# Designing an antibody Fv against PAP11

The target is probable plastid-lipid-associated protein 11, chloroplastic (PAP11), from Arabidopsis thaliana.

Target sequence: CSIFANPAQRAKRKLLELISEEDRGLRTQKDPKKRDEIVNAIESMTVIGRSSITTDDSLSATWRLLWTTEKEQLFIIEKAGLFGTTAGDVLQVIDVNKRILNNVITFPPDGVFFVRSDIDIASPQRVNFRFNSAVLRGKNWELPLPPFGKGWFENVYMDGEIRVAKDIRGDYLIVDRAPYNWTESFV

Starting Fv, numbered sequentially along each chain: VH: QVQLQESGPGLVKPSQTLSLTCTVSGYTFTSYYIHWVRQAPGQGLEWMGSINPSGGSTSYNQKFKDRLTISKDTSKNQVVLTMTNMDPVDTATYYCARDSGYNLFYYGMDVWGHGTLVTVSS VL: DIVMTQTPLSLPVTPGEPASISCRASQSVSSYLAWYQQKPGQAPRLLIYDASNRATGIPPRFSGSGYGTDFTLTINNIESEDAAYYFCQQYDNWPYTFGEGTKVEIK

Structure prediction before any mutation:
Amino acid sequence: CSIFANPAQRAKRKLLELISEEDRGLRTQKDPKKRDEIVNAIESMTVIGRSSITTDDSLSATWRLLWTTEKEQLFIIEKAGLFGTTAGDVLQVIDVNKRILNNVITFPPDGVFFVRSDIDIASPQRVNFRFNSAVLRGKNWELPLPPFGKGWFENVYMDGEIRVAKDIRGDYLIVDRAPYNWTESFV
Amino acid sequence: QVQLQESGPGLVKPSQTLSLTCTVSGYTFTSYYIHWVRQAPGQGLEWMGSINPSGGSTSYNQKFKDRLTISKDTSKNQVVLTMTNMDPVDTATYYCARDSGYNLFYYGMDVWGHGTLVTVSS
Amino acid sequence: DIVMTQTPLSLPVTPGEPASISCRASQSVSSYLAWYQQKPGQAPRLLIYDASNRATGIPPRFSGSGYGTDFTLTINNIESEDAAYYFCQQYDNWPYTFGEGTKVEIK
Repeated sequence: CSIFANPAQRAKRKLLELISEEDRGLRTQKDPKKRDEIVNAIESMTVIGRSSITTDDSLSATWRLLWTTEKEQLFIIEKAGLFGTTAGDVLQVIDVNKRILNNVITFPPDGVFFVRSDIDIASPQRVNFRFNSAVLRGKNWELPLPPFGKGWFENVYMDGEIRVAKDIRGDYLIVDRAPYNWTESFV
Repeated sequence: QVQLQESGPGLVKPSQTLSLTCTVSGYTFTSYYIHWVRQAPGQGLEWMGSINPSGGSTSYNQKFKDRLTISKDTSKNQVVLTMTNMDPVDTATYYCARDSGYNLFYYGMDVWGHGTLVTVSS
Repeated sequence: DIVMTQTPLSLPVTPGEPASISCRASQSVSSYLAWYQQKPGQAPRLLIYDASNRATGIPPRFSGSGYGTDFTLTINNIESEDAAYYFCQQYDNWPYTFGEGTKVEIK
């Protein structure tokens, strides 16, 4: 650790190290001790991020999954092999001004599962969302799926690199800013 | 048929540790969150915490953070509540309940156990 | 913690008539609200989730409405079996919290 790193940078570095070998959360599901370490590190980030505004324009980005406890996402990632593919990047695409969020699971070379949502900013750290539609899409075909649901998540920490969130069910999400923009306009 | 059943001691002395077990049947254990809720005699309901049995991730009411542990045993289809340093004010009926969550969405606690009364007394 | 206040705390009813129970949250909970029924000596039973959606197996005489801070459970065409305690529960913010309960009893 650099002698110039402040406590916030040290806490962030520890969190990122703890999740780096966890296969986006699949390995953590089988390791309660490791999960507890990561959750404790998230609580440190929550303290650091308290009182910050994490719902301003800087929330608008293509966010890429680093780690989660959400069993539905992890199930889809784990079972992609049953469909002859591997899950690629898992994304949250947020545009605060247009009030949209798309949750995306990619399946290279051409597959995608995504959920379109409306969002609204409920507080300096909380975003409400409502699912509009869900789609499973391949190269030349598309299957709309019936979505239903709404909820919230709170961004308990956000900076120029990462975002840490907790949602209505008590699940955690850690994402970084992707070096690309994802759009649903293909095919 | 979906069932949840709480089991454990009905009487605990002050300062002792309570251990309660919720045994589930009739559905896939790892598919649904389990909550613990208690109810003091003649009083309302108090949410204590929850566990995602797929990975063992827990959430706790901050009121109990230093005393409460919720854990699971997948091989037995069981969730275990452990609470240290019991006090007479902890006398209550303790319920486990299934979270009906679906598609990142909470539908309430749709199946409850019958509850177990725990009395904390000398 | 979000405080859930129910009124009335006791509600005598006549079979065949409608009844309403109010639940007020100390801050907005959007539509993140559930209603439960609890008969003496029994566990709670889920009636309504998301403020207005009936749970599986719940008769259509139960309905919920509201948004934000003010919510209502309505029981149309009261039956004798509906005598019970009724609780609202918010799930907008941790910890989840319940109302004090309303005792519905047949006069």

All structures and binding outcomes here are computed predictions, not laboratory measurements.

## Heavy-chain Asn103→Arg and Leu104→Phe

The first design enlarges two CDR-H3 residues whose contacts are unknown, because the starting Fv cannot be placed reliably on PAP11. Predicted binding stays equally poor. The placement remains uncertain, and both mutations are dropped.

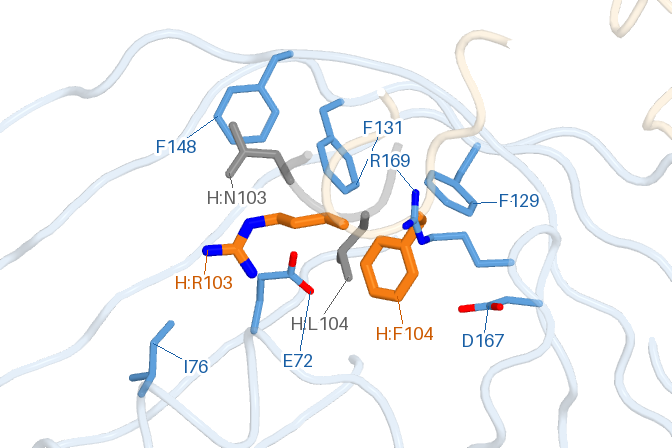
Heavy-chain Asn103→Arg and Leu104→Phe with target Glu72, Phe129 and Phe148; old side chains are gray, new ones orange and target residues blue. The close-ups each come from a single predicted structure, whose polar contacts are dashed; the text counts only contacts that most of the models share.

## Heavy-chain Asn103→Arg

Asn103→Arg alone adds a positive charge to the same parent. Predicted affinity is just as low, with no dependable contacts to interpret. The starting Fv remains the parent.

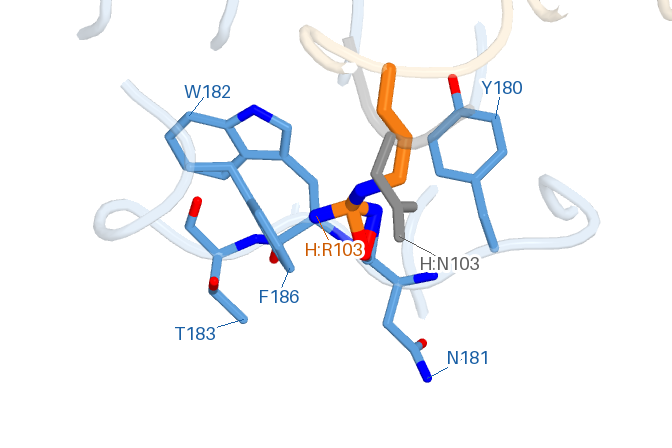
Heavy-chain Asn103→Arg with target Tyr180, Trp182 and Phe186, the parent overlaid on the new pose.

## Heavy-chain Asn103→Asp; light-chain Ser30→Asp and Ser31→Asp

Three neutral residues without known partners, in CDR-H3 and CDR-L1, become acidic. Predicted affinity rises, and this design becomes the parent. Negative charge may suit the target, but the binding geometry is too uncertain to show why.

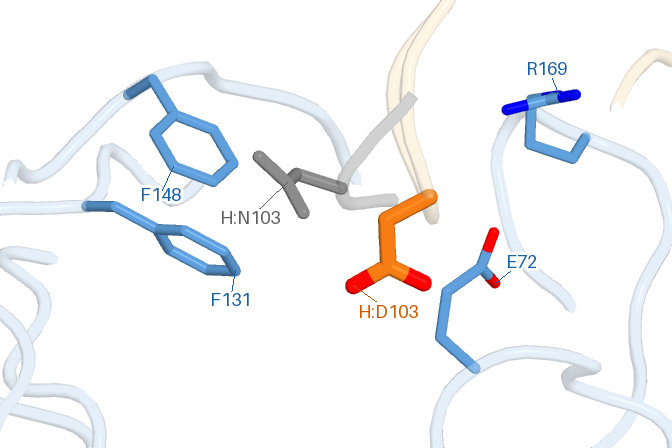
Heavy-chain Asn103→Asp with target Glu72, Phe131, Phe148 and Arg169.

## Heavy-chain Tyr102→Trp; light-chain Asp30→Ser and Asp31→Ser

A CDR-H3 ring grows while both CDR-L1 aspartates revert, all at positions with unresolved contacts. This design is expected to be a weaker binder and is set aside. No trustworthy structure explains the loss.

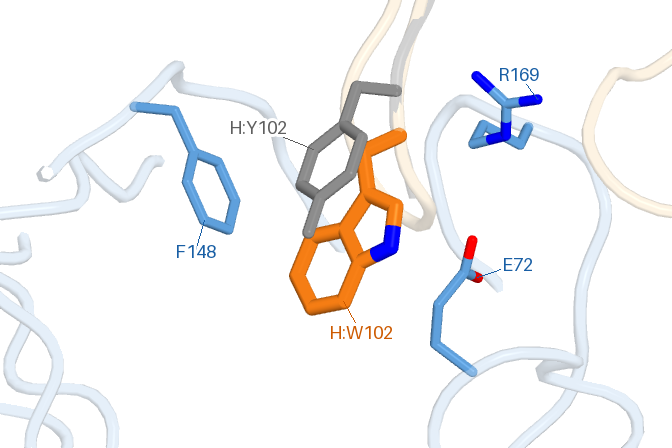
Heavy-chain Tyr102→Trp with target Glu72, Phe148 and Arg169.

## Heavy-chain Leu104→Phe; light-chain Asp30→Ser and Asp31→Ser

The same reversions accompany an aromatic replacement for heavy-chain Leu104, whose partners are also undefined. Predicted binding is reduced, so the parent stays. Contacts remain unclear, but two losses sharing these reversions suggest that the light-chain aspartates help.

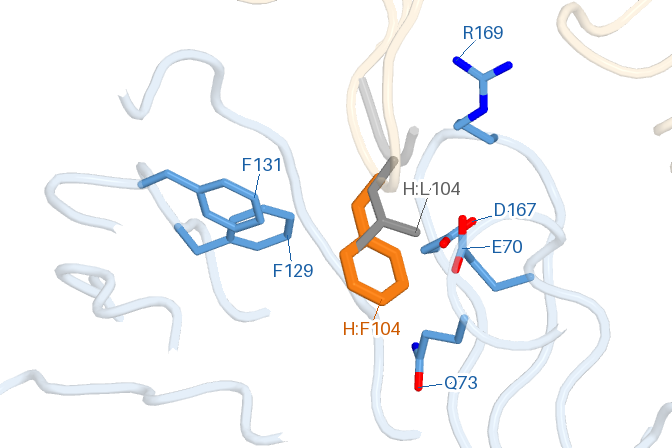
Heavy-chain Leu104→Phe with target Phe129, Phe131 and Asp167.

## Heavy-chain Asp103→Trp; light-chain Asp30→Ser and Asp31→Ser

The reversions now come with tryptophan in place of heavy-chain Asp103, still without assigned contacts. Predicted binding is about unchanged, and the parent is kept. Tryptophan may offset the missing aspartates, though no reliable pose shows how.

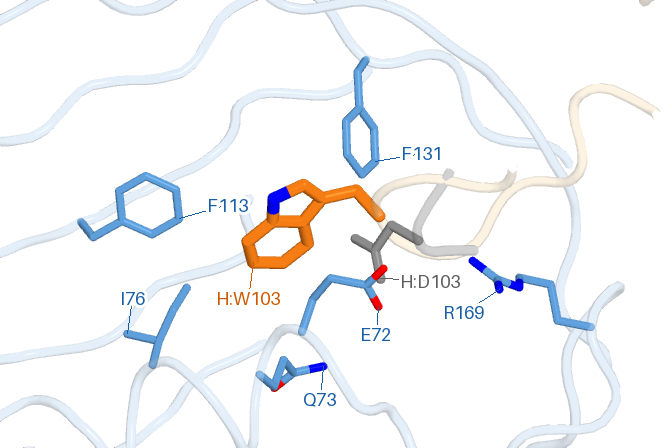
Heavy-chain Asp103→Trp with target Glu72, Ile76 and Phe113.

## Heavy-chain Leu104→Phe; light-chain Asp92→Asn

With the CDR-L1 aspartates in place, CDR-H3 gains a ring and CDR-L3 loses a charge. Neither old residue has established partners. The pair is predicted to be tolerated, without clear gain, and is not carried forward.

Contacts can now be read, however. Heavy-chain Phe104 lies against target Glu72 and Phe148, its backbone hydrogen-bonding to Arg169. Light-chain Asn92 hydrogen-bonds to target Arg126, with additional backbone bonds to Arg126 and Trp152. A better-defined pose need not bring higher predicted affinity.

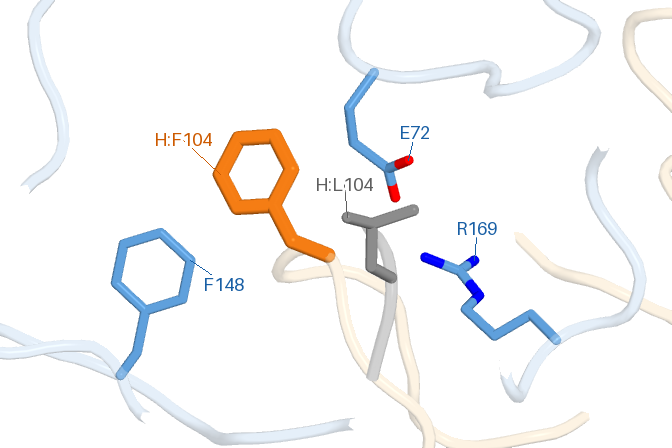
Heavy-chain Leu104→Phe with target Glu72, Phe148 and Arg169, the parent overlaid on the new pose.

## Heavy-chain Ser57→Tyr; light-chain Asp92→Asn

Light-chain Asp92→Asn returns alongside a tyrosine in CDR-H2, where the parent's serine has no defined contacts. Predicted affinity rises sharply, and both mutations are adopted.

Heavy-chain Tyr57 rests against target Arg35, Val39, Trp67 and Thr69, plausibly covering surface that serine cannot reach. Light-chain Asn92 makes side-chain and backbone hydrogen bonds to target Arg126. The preceding design hints that tyrosine matters, but neither mutation is tested alone.

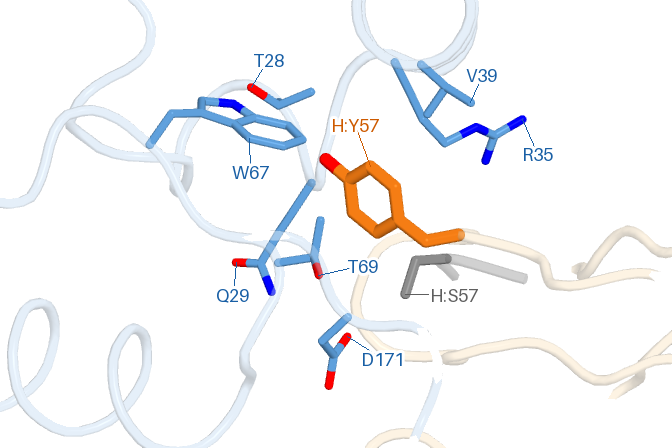
Heavy-chain Ser57→Tyr with target Arg35, Val39, Trp67 and Thr69.

## Light-chain Asp30→Ser, Asp31→Ser and Asn92→Asp

These mutations restore the original light chain. In the parent, Asp30 hydrogen-bonds to target Asn128, Asp31 forms a salt bridge with target Lys150, and Asn92 bonds to target Arg126.

By the model, the design is far less likely to bind, and it is discarded. Its placement becomes uncertain again, suggesting that heavy-chain Tyr57 needs support from at least some of these polar contacts.

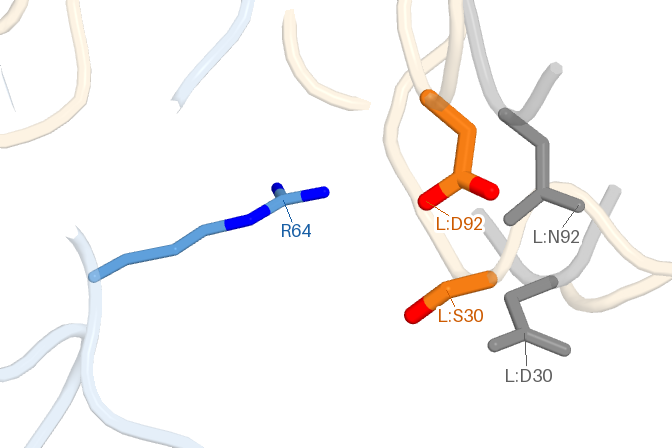
Light-chain Asn92→Asp and Asp30→Ser with target Arg64, the parent overlaid on the new pose.

## Heavy-chain Tyr102→Asp and Asp103→Trp

The acidic and aromatic positions in this stretch of CDR-H3 trade places. Tyr102 only grazes target Glu72 and Arg169, while Asp103 makes a backbone hydrogen bond to Glu72 but brings two negative charges together. Predicted binding is improved, giving a new parent.

Trp103 keeps the backbone bond and packs against target Glu72, Ile76 and Phe148. Asp102 makes only marginal contact, and heavy-chain Phe105 loses its packing against target Phe129. Replacing repulsion with nonpolar contact is a likely explanation, although the two mutations are not separated.

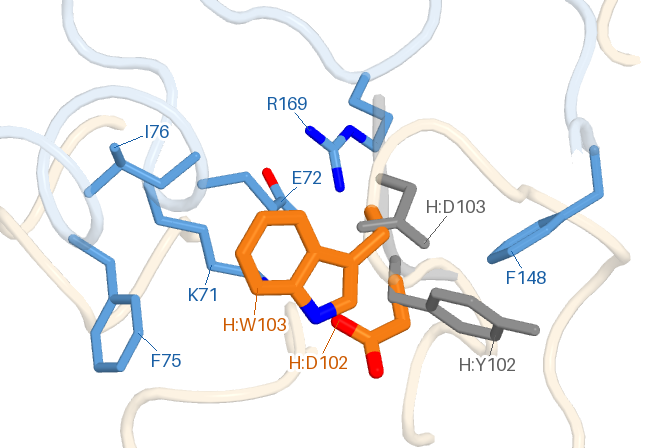
Heavy-chain Tyr102→Asp and Asp103→Trp with target Glu72, Ile76, Phe148 and Arg169.

## Heavy-chain Ser59→Asn and Trp103→Tyr

Ser59 in CDR-H2, which brushes target Lys166 and Gly170, lengthens, while Trp103, lying against target Glu72, Ile76 and Phe148, shrinks. Predicted affinity holds roughly level, and the parent stays.

Asn59 gains a hydrogen bond to target Lys166, as does light-chain Tyr32 to target Asn128. Tyr103, however, loses the backbone bond and close packing. These gains and losses may cancel.

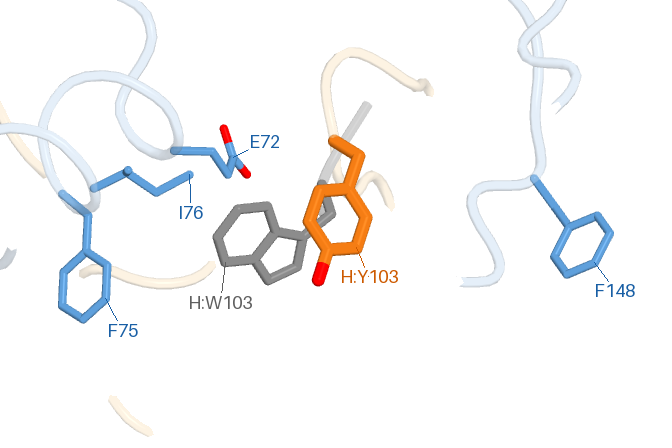
Heavy-chain Trp103→Tyr with target Glu72, Ile76 and Phe148.

## Heavy-chain Ser31→Asp; light-chain Tyr32→Trp

In CDR-H1, Ser31 makes a backbone hydrogen bond to target Lys71. In CDR-L1, Tyr32 bonds to the backbone of target Gly151 and lies against Gly151, Trp152 and Ile168. Replacing both is predicted to be advantageous, and the design becomes the parent.

Light-chain Trp32 gives up the hydrogen bond but extends the packing to target Lys150. Heavy-chain Asp31 retains its backbone bond without forming a salt bridge. The broader ring, longer-range attraction to target Lys71, or both could account for the gain.

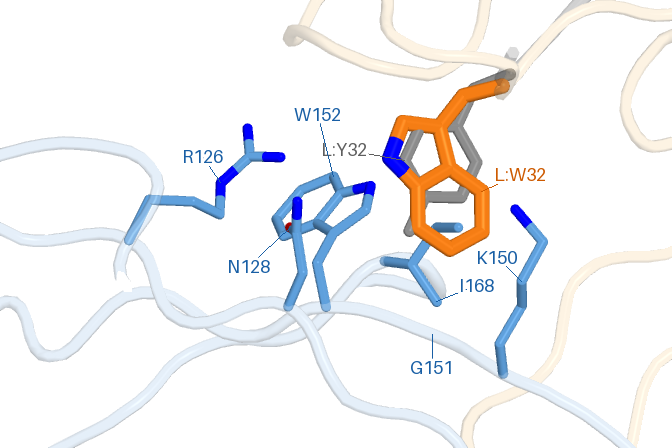
Light-chain Tyr32→Trp with target Lys150, Gly151, Trp152 and Ile168.

## Heavy-chain Phe105→Trp; light-chain Trp94→Tyr

One aromatic residue grows and another shrinks. Phe105 in CDR-H3 contacts target Phe131, Phe148, Gly149 and Lys150; Trp94 in CDR-L3 covers target Trp152, Ile168, Arg169 and Gly170. Predicted binding is essentially unchanged, and neither mutation is kept.

Heavy-chain Trp105 loses the Lys150 contact, while light-chain Tyr94 trades some packing for hydrogen bonds to the backbone of target Ile168 and Gly170. Backbone bonds along CDR-H3 rearrange, heavy-chain Asp102 approaches the like-charged target Glu72, and heavy-chain Trp103 leaves target Phe113. The new bonds seem only to compensate.

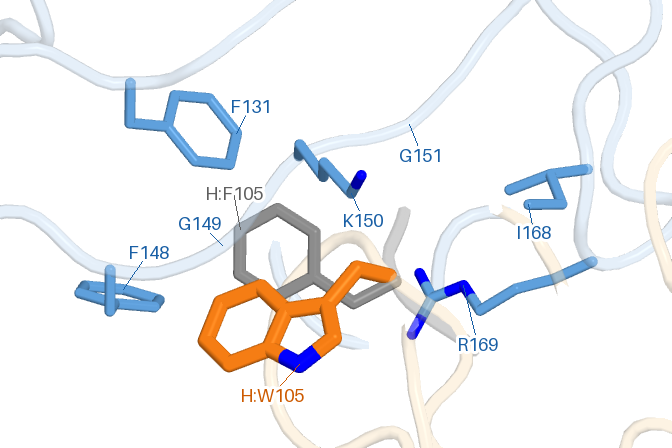
Heavy-chain Phe105→Trp with target Phe131, Phe148, Gly149 and Lys150.

## Light-chain Asp31→Glu

This mutation lengthens the acid paired with target Lys150. The design is expected to bind about as well as the parent, which is retained. The salt bridge survives, suggesting that charge matters more here than length. Elsewhere, light-chain Trp32 gains packing against target Asn128, and light-chain Trp94 loses it against target Ile168.

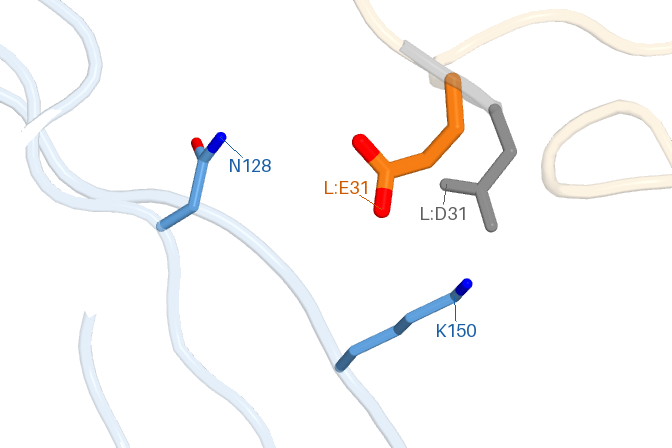
Light-chain Asp31→Glu with target Asn128 and Lys150.

## What PAP11 wants from a binder

The best design carries heavy-chain Ser31→Asp, Ser57→Tyr, Tyr102→Asp and Asn103→Trp, with light-chain Ser30→Asp, Ser31→Asp, Tyr32→Trp and Asp92→Asn. Its interface is confidently modelled, and it is expected to be a far stronger binder than the starting Fv.

Final sequence: VH: QVQLQESGPGLVKPSQTLSLTCTVSGYTFTDYYIHWVRQAPGQGLEWMGSINPSGGYTSYNQKFKDRLTISKDTSKNQVVLTMTNMDPVDTATYYCARDSGDWLFYYGMDVWGHGTLVTVSS VL: DIVMTQTPLSLPVTPGEPASISCRASQSVDDWLAWYQQKPGQAPRLLIYDASNRATGIPPRFSGSGYGTDFTLTINNIESEDAAYYFCQQYNNWPYTFGEGTKVEIK

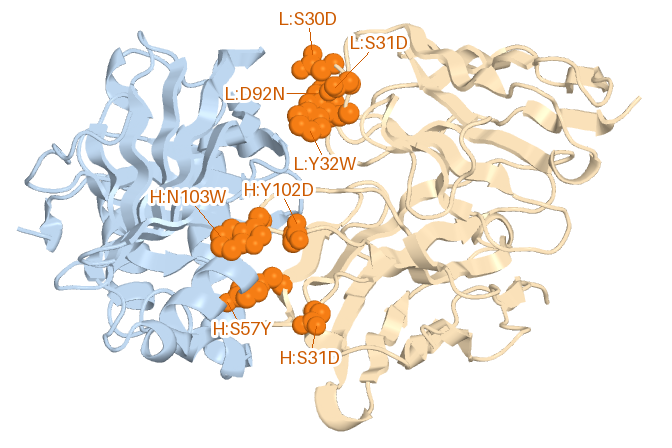
The final complex, with the target pale blue, the binder pale orange and mutated side chains as orange spheres.

On the heavy chain, the predictions favor large rings: Tyr57 against target Val39 and Trp67, and Trp103 against target Glu72, Ile76 and Phe113. Heavy-chain Leu104 and Phe105 extend this nonpolar contact across target Phe129, Phe131 and Phe148.

On the light chain, they favor aromatic residues at 32 and 94 around target Trp152 and Ile168, supported by polar contacts: Asp30 with target Asn128, either acid at 31 with target Lys150, and Asn92 with target Arg126.

They argue against removing those polar contacts together and, more tentatively, against crowding target Glu72 with an acid. Bulk is not a general remedy, since no design that enlarges heavy-chain 104 or 105 improves predicted binding.